# Designing a minibinder against a gammaproteobacterial 8-oxo-dGTP diphosphatase

The binder covers one face of a helix in 8-oxo-dGTP diphosphatase, along with neighboring strands and loops. The structures and binding effects described here are all computed, not measured.

Target sequence: MIRLQVVAGILQKRTGEVLITERVDDGPFHGLWEFPGGKIRTDESIGDALARELFEEIGILPTATEHFIHLQHDYPDRQVEIDFFIVERWKNEPAGLEGQQMSWIDIAALDASMLLPANKPVIKALRQRYAGGAAGTNSYNPQQSGEINQP

Starting binder, 84 residues: PSERERESAILRQQREIIEAVMIAVVEFLKSVKNPEVRRRLKSIMRRLYRYSRSDDEAYRKRFLEILKDVLEEFRRILRDEAAQ

Predicted starting complex, target first:
């Protein structure tokens, strides 16, 4: 079983919207959306991988990031571990440099059916993190979120 | 201004120039459809990213080398497109 280490960035505007990108390949995930990111390379720090992937895919230079959640997801042919980072500040306007569509979307409008399977649990985690401002929710707990996907 | 202050100002300008080149490559890539040209531009982007992570001393030593390499690749891209 192949095990992949992946990093992804959740770019968030000051107004609260987050950036998702659409898969355009002909694979099984065609038309689904994801947070931009990619594989962590050998001898590459996770922060360097995040910055590299975001620059290569959407042309931005992150300047303030925060680790958000670590998730595991099992596909038939591989196991994927993804570390999601909230990207609070960056330089340059995002663009789909690989041909992908992009959408700024309110967290409240995110729907699980839109996202790749490995990205779906991020919706609940994001809502829990920001619900405190509207509904008096508890603070986010990365340990608890990571355990959602543990066997 | 002291020599240290002058050297710091020059390095700051060099980092600003490289950042501007990185953004310019992104802007150019937005308008290019030819897959081979896009691959070359992405290679330039990767090279610039690696350079941008250099410490101050390495940055100063390699600044002109990196700019020369990038300009040479742009020249080759333009020549190859003109030959089509």
């Amino acid at each position: 079983m192949i095990r992949l280490q992946v990093v992804a960035g959740i770019l968030q505007k000051r107004t609260g919207e987050v950036l998702i990108t659409e898969r355009v390949d002909d694979g099984p995930f065609h038309g689904l959306w994801e947070f931009p990111g990619g594989k962590i390379r050998t001898d590459e720090s996770i922060g360097d991988a995040l910055a590299r992937e975001l620059f290569e895919e959407i042309g931005i230079l992150p300047t303030a990031t925060e680790h958000f959640i670590h998730l595991q997801h099992d596909y038939p042919d591989r196991q994927v571990e993804i570390d999601f980072f909230i990207v609070e500040r960056w330089k340059n306007e995002p663009a789909g440099l690989e041909g992908q569509q992009m959408s700024w979307i309110d967290i409240a409008a995110l729907d699980a059916s839109m996202l790749l399977p490995a990205n779906k649990p991020v919706i609940k985690a994001l809502r829990q993190r920001y619900a405190g401002g509207a509904a008096g929710t508890n603070s986010y707990n990365p340990q608890q979120s990571g355990e959602i996907n543990q066997p | 201004p002291s020599e240290r202050e002058r050297e710091s100002a020059i390095l700051r300008q060099q980092r600003e120039i490289i950042e501007a080149v990185m953004i310019a490559v992104v802007e150019f890539l937005k308008s290019v459809k030819n897959p081979e040209v896009r691959r070359r531009l992405k290679s330039i982007m990767r090279r610039l990213y690696r350079y941008s992570r250099s410490d101050d001393e390495a940055y100063r030593k390699r600044f002109l080398e990196i700019l020369k390499d990038v300009l040479e690749e742009f020249r080759r891209i333009l020549r190859d497109e003109a030959a089509q």

The target's helix presents Asp48, Ala51, Arg52, Phe55 and Glu56. Beside it lie Leu61 and Lys91 on strands, and loop residues including Asn92, Ala95 and Leu97. The binder meets this surface with its first two helices. Every replacement is in the binder, and each mutant is built on and compared with the working design, the best one so far.

## Around the target's Phe55

Applied to the starting binder, p.Met22Ile is predicted to be detrimental to binding. Both side chains rest against the target's Phe55 from helix 1, but isoleucine branches near the backbone and may fit the ring less comfortably than flexible methionine. The binder's Tyr49 also gains a contact with target Leu61 and loses its hydrogen bond to the Asp48 backbone.

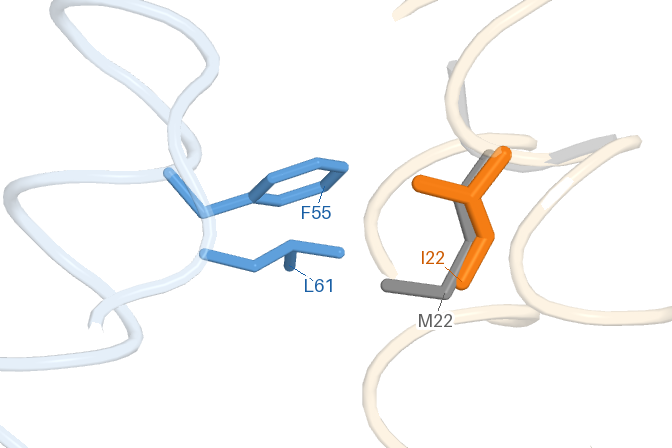
The p.Met22Ile site with target Phe55 and Leu61; in close-ups the old side chain is gray, the new one orange and the target's residues blue. Here and below, any dashes link polar atoms that lie close in one sampled model; the description keeps to bonds found in a majority of the models.

The mutant with p.Met45Arg and p.Ser54Leu maintains its predicted affinity, and neither replacement is kept. On helix 2, Arg45 preserves methionine's contact with Phe55 and also reaches the target's Glu56, hydrogen bonding to its backbone. The binder's Leu29 loses touch with target Leu97, which may offset that gain. Loop position 54 has no lasting target contact in either form.

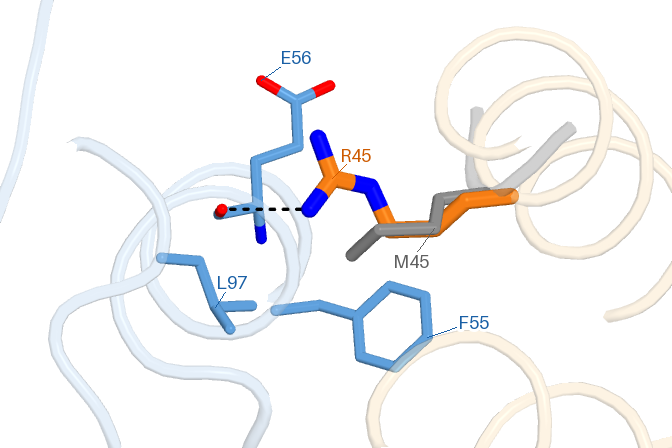
The p.Met45Arg site with target Phe55, Glu56 and Leu97.

With p.Lys42Leu and p.Arg53Gln, predicted affinity sinks far below that of the working design. Lys42 originally just brushes the target's Leu97 and Glu98, while Arg53 forms a salt bridge with Asp48. Removing two positive charges near acidic residues could be costly, but the mutant has no reliable modelled placement, so the cause stays open.

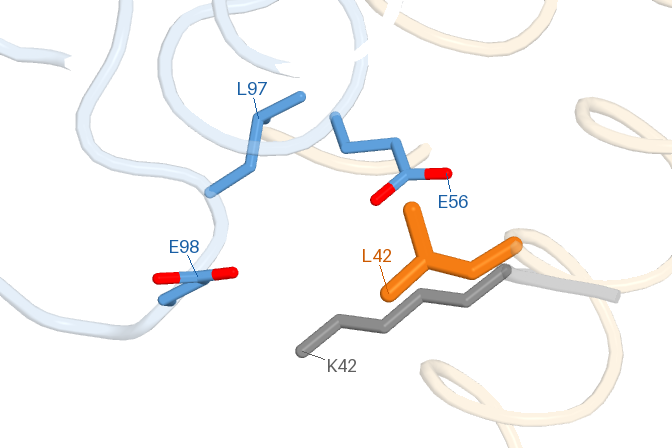
The p.Lys42Leu site with target Glu56, Leu97 and Glu98.

For p.Met45Glu, computed binding is much lower. Glutamate still touches Phe55, and the binder's Lys42 gains a hydrogen bond to the Glu56 backbone. The contact between Leu29 and Leu97 disappears, but that also happens with Arg45. A likelier explanation is that a carboxylate is poorly suited to lying against an aromatic ring near the acidic Glu56.

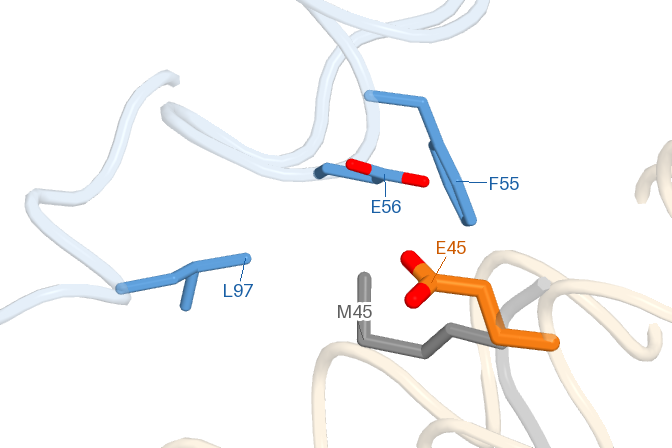
The p.Met45Glu site with target Phe55, Glu56 and Leu97.

With p.Met22Tyr and p.Ile23Gln, predicted binding comes out far weaker. The original residues lie against the target's Phe55 and Asn92, respectively, and the mutant cannot be positioned with confidence. Tyrosine's bulk or glutamine's polarity could disturb this face of helix 1, but their effects cannot be separated.

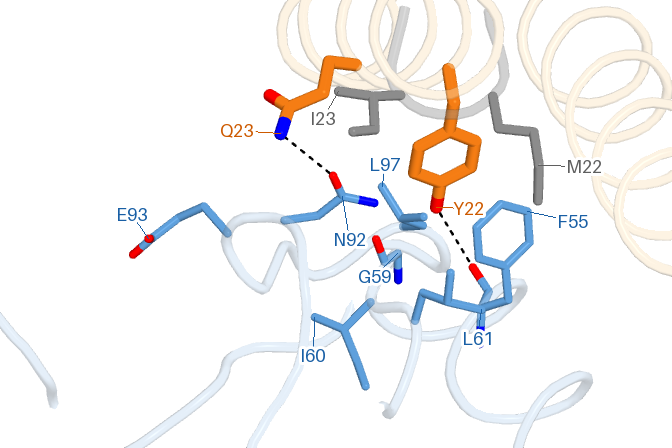
The p.Met22Tyr and p.Ile23Gln sites with target residues including Phe55, Leu61 and Asn92.

## The target's helix and its flanks

The replacement p.Arg46Lys brings no real change in predicted binding and is not kept. Lysine leans on the target's Glu56 from helix 2 just as arginine does, suggesting that either long, basic side chain serves here.

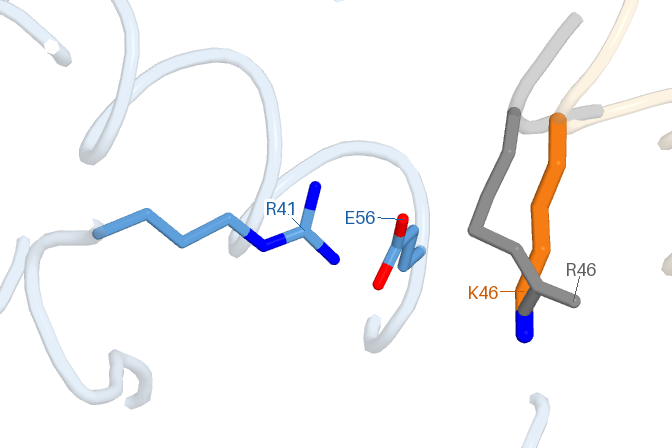
The p.Arg46Lys site with target Arg41 and Glu56.

Together, p.Glu19Leu and p.Met45Phe are predicted to be highly detrimental. In the working design, Glu19 on helix 1 touches the target's Leu61 and forms a salt bridge with Lys91. Leucine cannot make that bridge, and a rigid ring at 45 might crowd Phe55. With no dependable model of the complex, both remain possibilities.

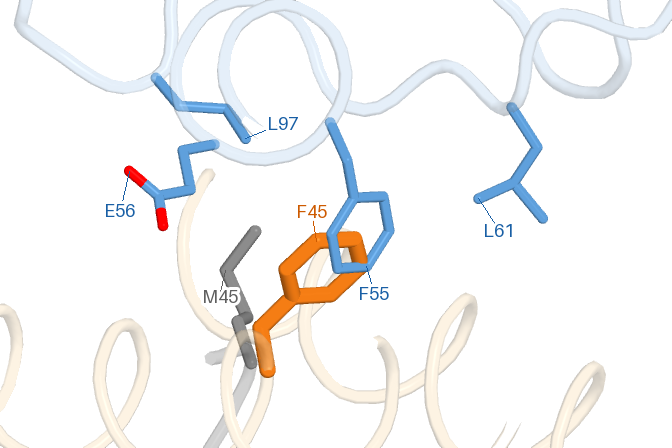
The p.Met45Phe site, with the mutant overlaid on the earlier design's pose, beside target Phe55, Glu56, Leu61 and Leu97.

The predicted affinity of the mutant with p.Lys30Leu and p.Met45Leu decreases sharply. Lys30 on helix 1 normally lies against the target's Ala95, and Met45 against Phe55. Each gives way to a shorter, branched side chain that may lack the reach, although the mutant's placement is too uncertain to tell.

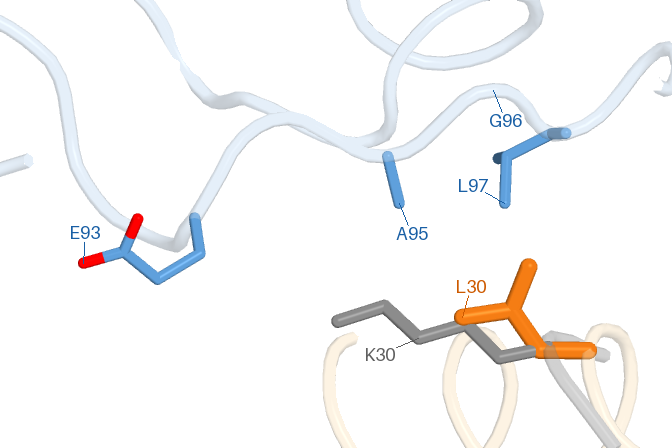
The p.Lys30Leu site with target Glu93, Ala95, Gly96 and Leu97.

With p.Arg53Glu, predicted affinity stays roughly level, and the working design is unchanged. The salt bridge to Asp48 gives way to a negative charge near the target's Glu44 and Asp48, so the contacts do not explain this tolerance. They do suggest that arginine's bridge is dispensable, which casts some suspicion on p.Lys42Leu in the earlier pair.

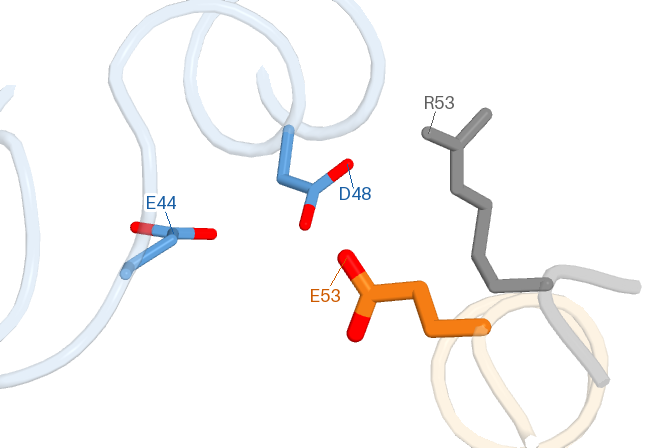
The p.Arg53Glu site with target Glu44 and Asp48.

For p.Leu29Ile with p.Met45Trp, computed binding is far lower. The original residues touch the target's Leu97 and Phe55, while the mutant has no trustworthy bound arrangement. Tryptophan may be too large for methionine's place, but the altered branching at 29 could also contribute.

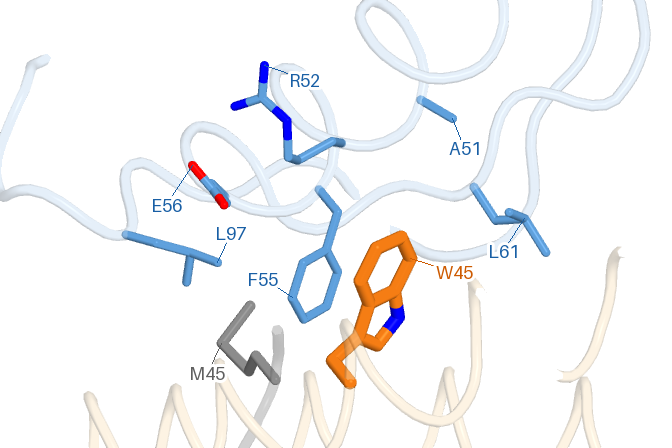
The p.Met45Trp site with target residues including Phe55, Glu56 and Leu97.

## The Asp48 edge and the Lys91 to Leu97 stretch

With p.Arg53Lys, predicted binding comes out stronger, and this mutant becomes the working design. Lysine forms a salt bridge with the target's Asp48, as arginine does. Its smaller charged tip may fit better, but the contacts show no clear reason for the gain.

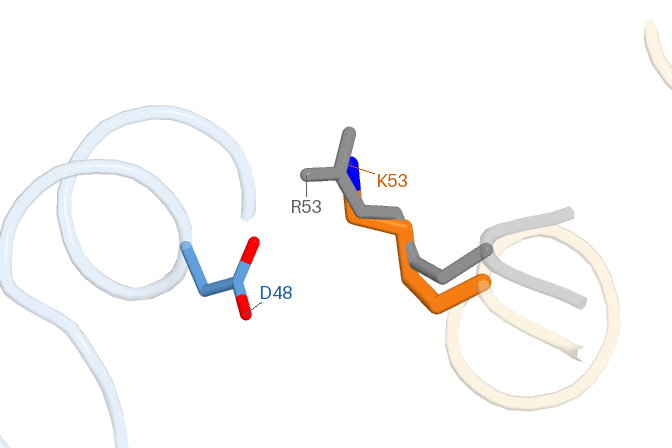
The p.Arg53Lys site with target Asp48.

The pair p.Glu19Asp and p.Lys30Arg produces a large decrease in predicted binding. Asp19 keeps the Leu61 contact and the Lys91 salt bridge, though it no longer nestles against Lys91, and Arg30 still touches Ala95. Such small contact changes do not account for a loss this large.

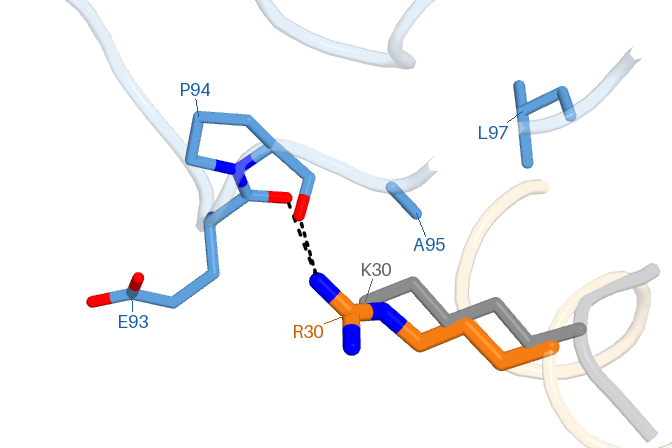
The p.Lys30Arg site with target Glu93, Pro94, Ala95 and Leu97.

Applied to the working design, p.Glu27Asp is predicted to be neutral and is not kept. On helix 1, glutamate only grazes the target's Asn92, whereas aspartate hydrogen bonds to it. An exposed hydrogen bond may add little because water can satisfy the same groups.

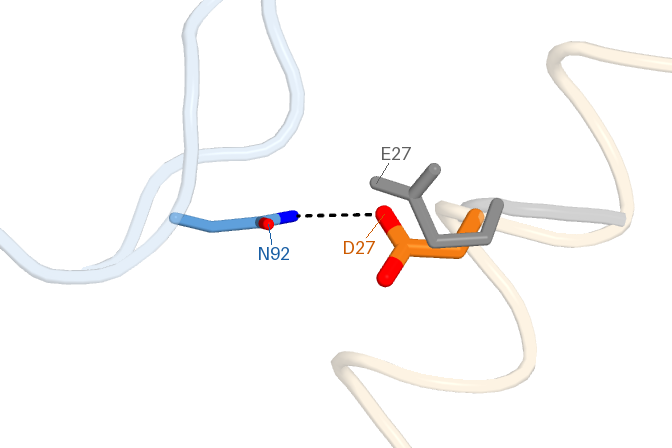
The p.Glu27Asp site with target Asn92.

The mutant with p.Glu19Asp and p.Tyr49Phe has increased predicted affinity, and both replacements are carried forward. Asp19 again retains Leu61 and the Lys91 bridge. On helix 2, Phe49 keeps tyrosine's contacts with the target's Ala51, Arg52 and Phe55 but gives up hydrogen bonds to the Asp48 and Arg52 backbones. The binder's Lys42 and Met45 also lose the contacts with Leu97 that they make in the Lys53 design.

The ring may matter more than its hydroxyl, although neither replacement is tested alone. Since Asp19 is acceptable here, Arg30 becomes the likelier source of the earlier loss.

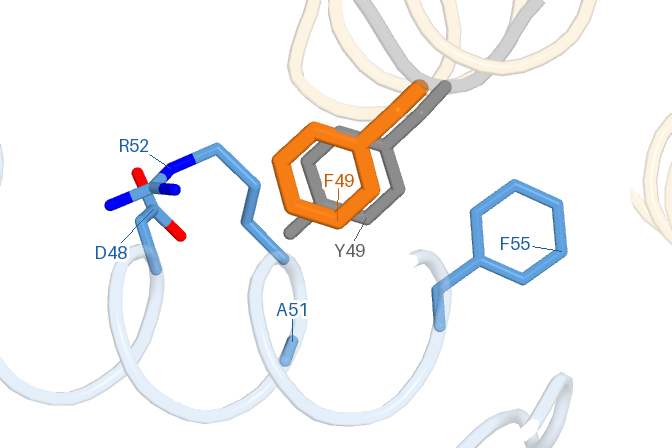
The p.Tyr49Phe site with target Asp48, Ala51, Arg52 and Phe55.

With p.Lys53Arg and p.Ala58Glu, predicted affinity stays about level, and neither is kept. Arginine matches lysine's close contact and salt bridge with Asp48, while position 58 on helix 3 makes no consistent target contact either way. Lysine's earlier advantage may therefore depend on the rest of the binder.

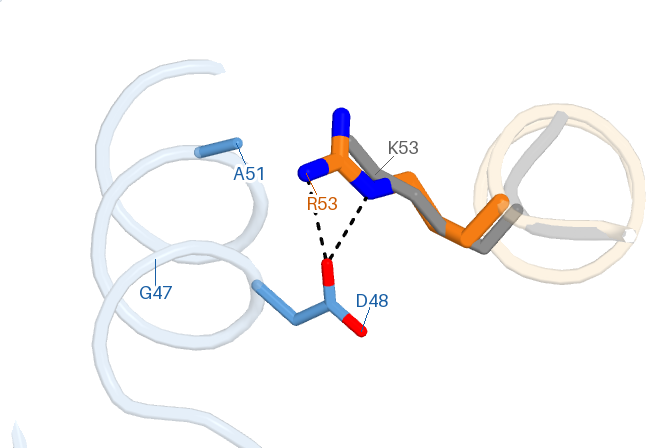
The p.Lys53Arg site with target Gly47, Asp48 and Ala51.

For p.Lys30Ala, computed binding is much lower. Lysine lies against the target's Ala95, whereas alanine scarcely reaches Ala95 or Leu97. Because arginine also accompanies a large loss, length and charge may not be enough, and this loop may favor lysine's particular shape.

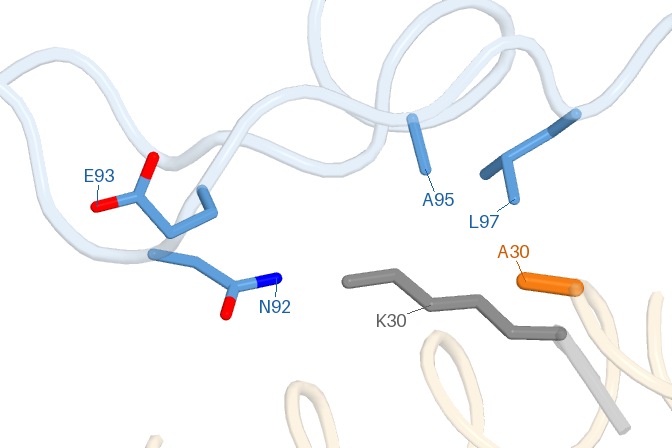
The p.Lys30Ala site with target Asn92, Glu93, Ala95 and Leu97.

## The whole interface

The best design carries p.Glu19Asp, p.Tyr49Phe and p.Arg53Lys. It is predicted to bind far better than the starting binder, and its interface is modelled with confidence.

Final sequence: PSERERESAILRQQREIIDAVMIAVVEFLKSVKNPEVRRRLKSIMRRLFRYSKSDDEAYRKRFLEILKDVLEEFRRILRDEAAQ

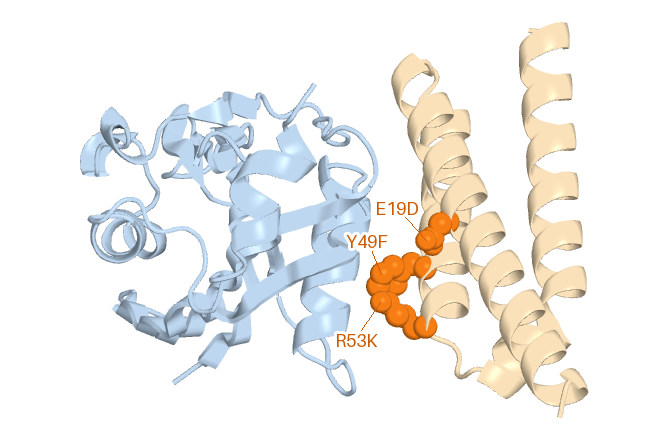
The final complex, with the target pale blue, the binder pale orange and the side chains that differ from the start as orange spheres.

The predictions favor a nonpolar cluster around the target's Phe55, formed by binder Met22, Val26, Met45 and Phe49. Binder Ile23 covers Leu61 and Asn92, Leu29 meets Leu97, and Arg38 hydrogen bonds to the Leu97 backbone, though none of these three is tested alone. At the edges, the favored design has lysine at 30 against Ala95, an acid at 19 facing Lys91 and lysine at 53 facing Asp48. Positions 27, 46 and 53 tolerate some variation.

The clearest things to avoid, by these predictions, are isoleucine at 22, glutamate at 45 and alanine at 30. Aromatic residues at 22, leucine or aromatics at 45, leucine or arginine at 30, and leucine at 19 or 42 also look risky, though that evidence comes only from paired replacements. Long, flexible side chains appear to suit positions 22, 30 and 45, and an extra hydrogen bond does not by itself promise stronger predicted binding.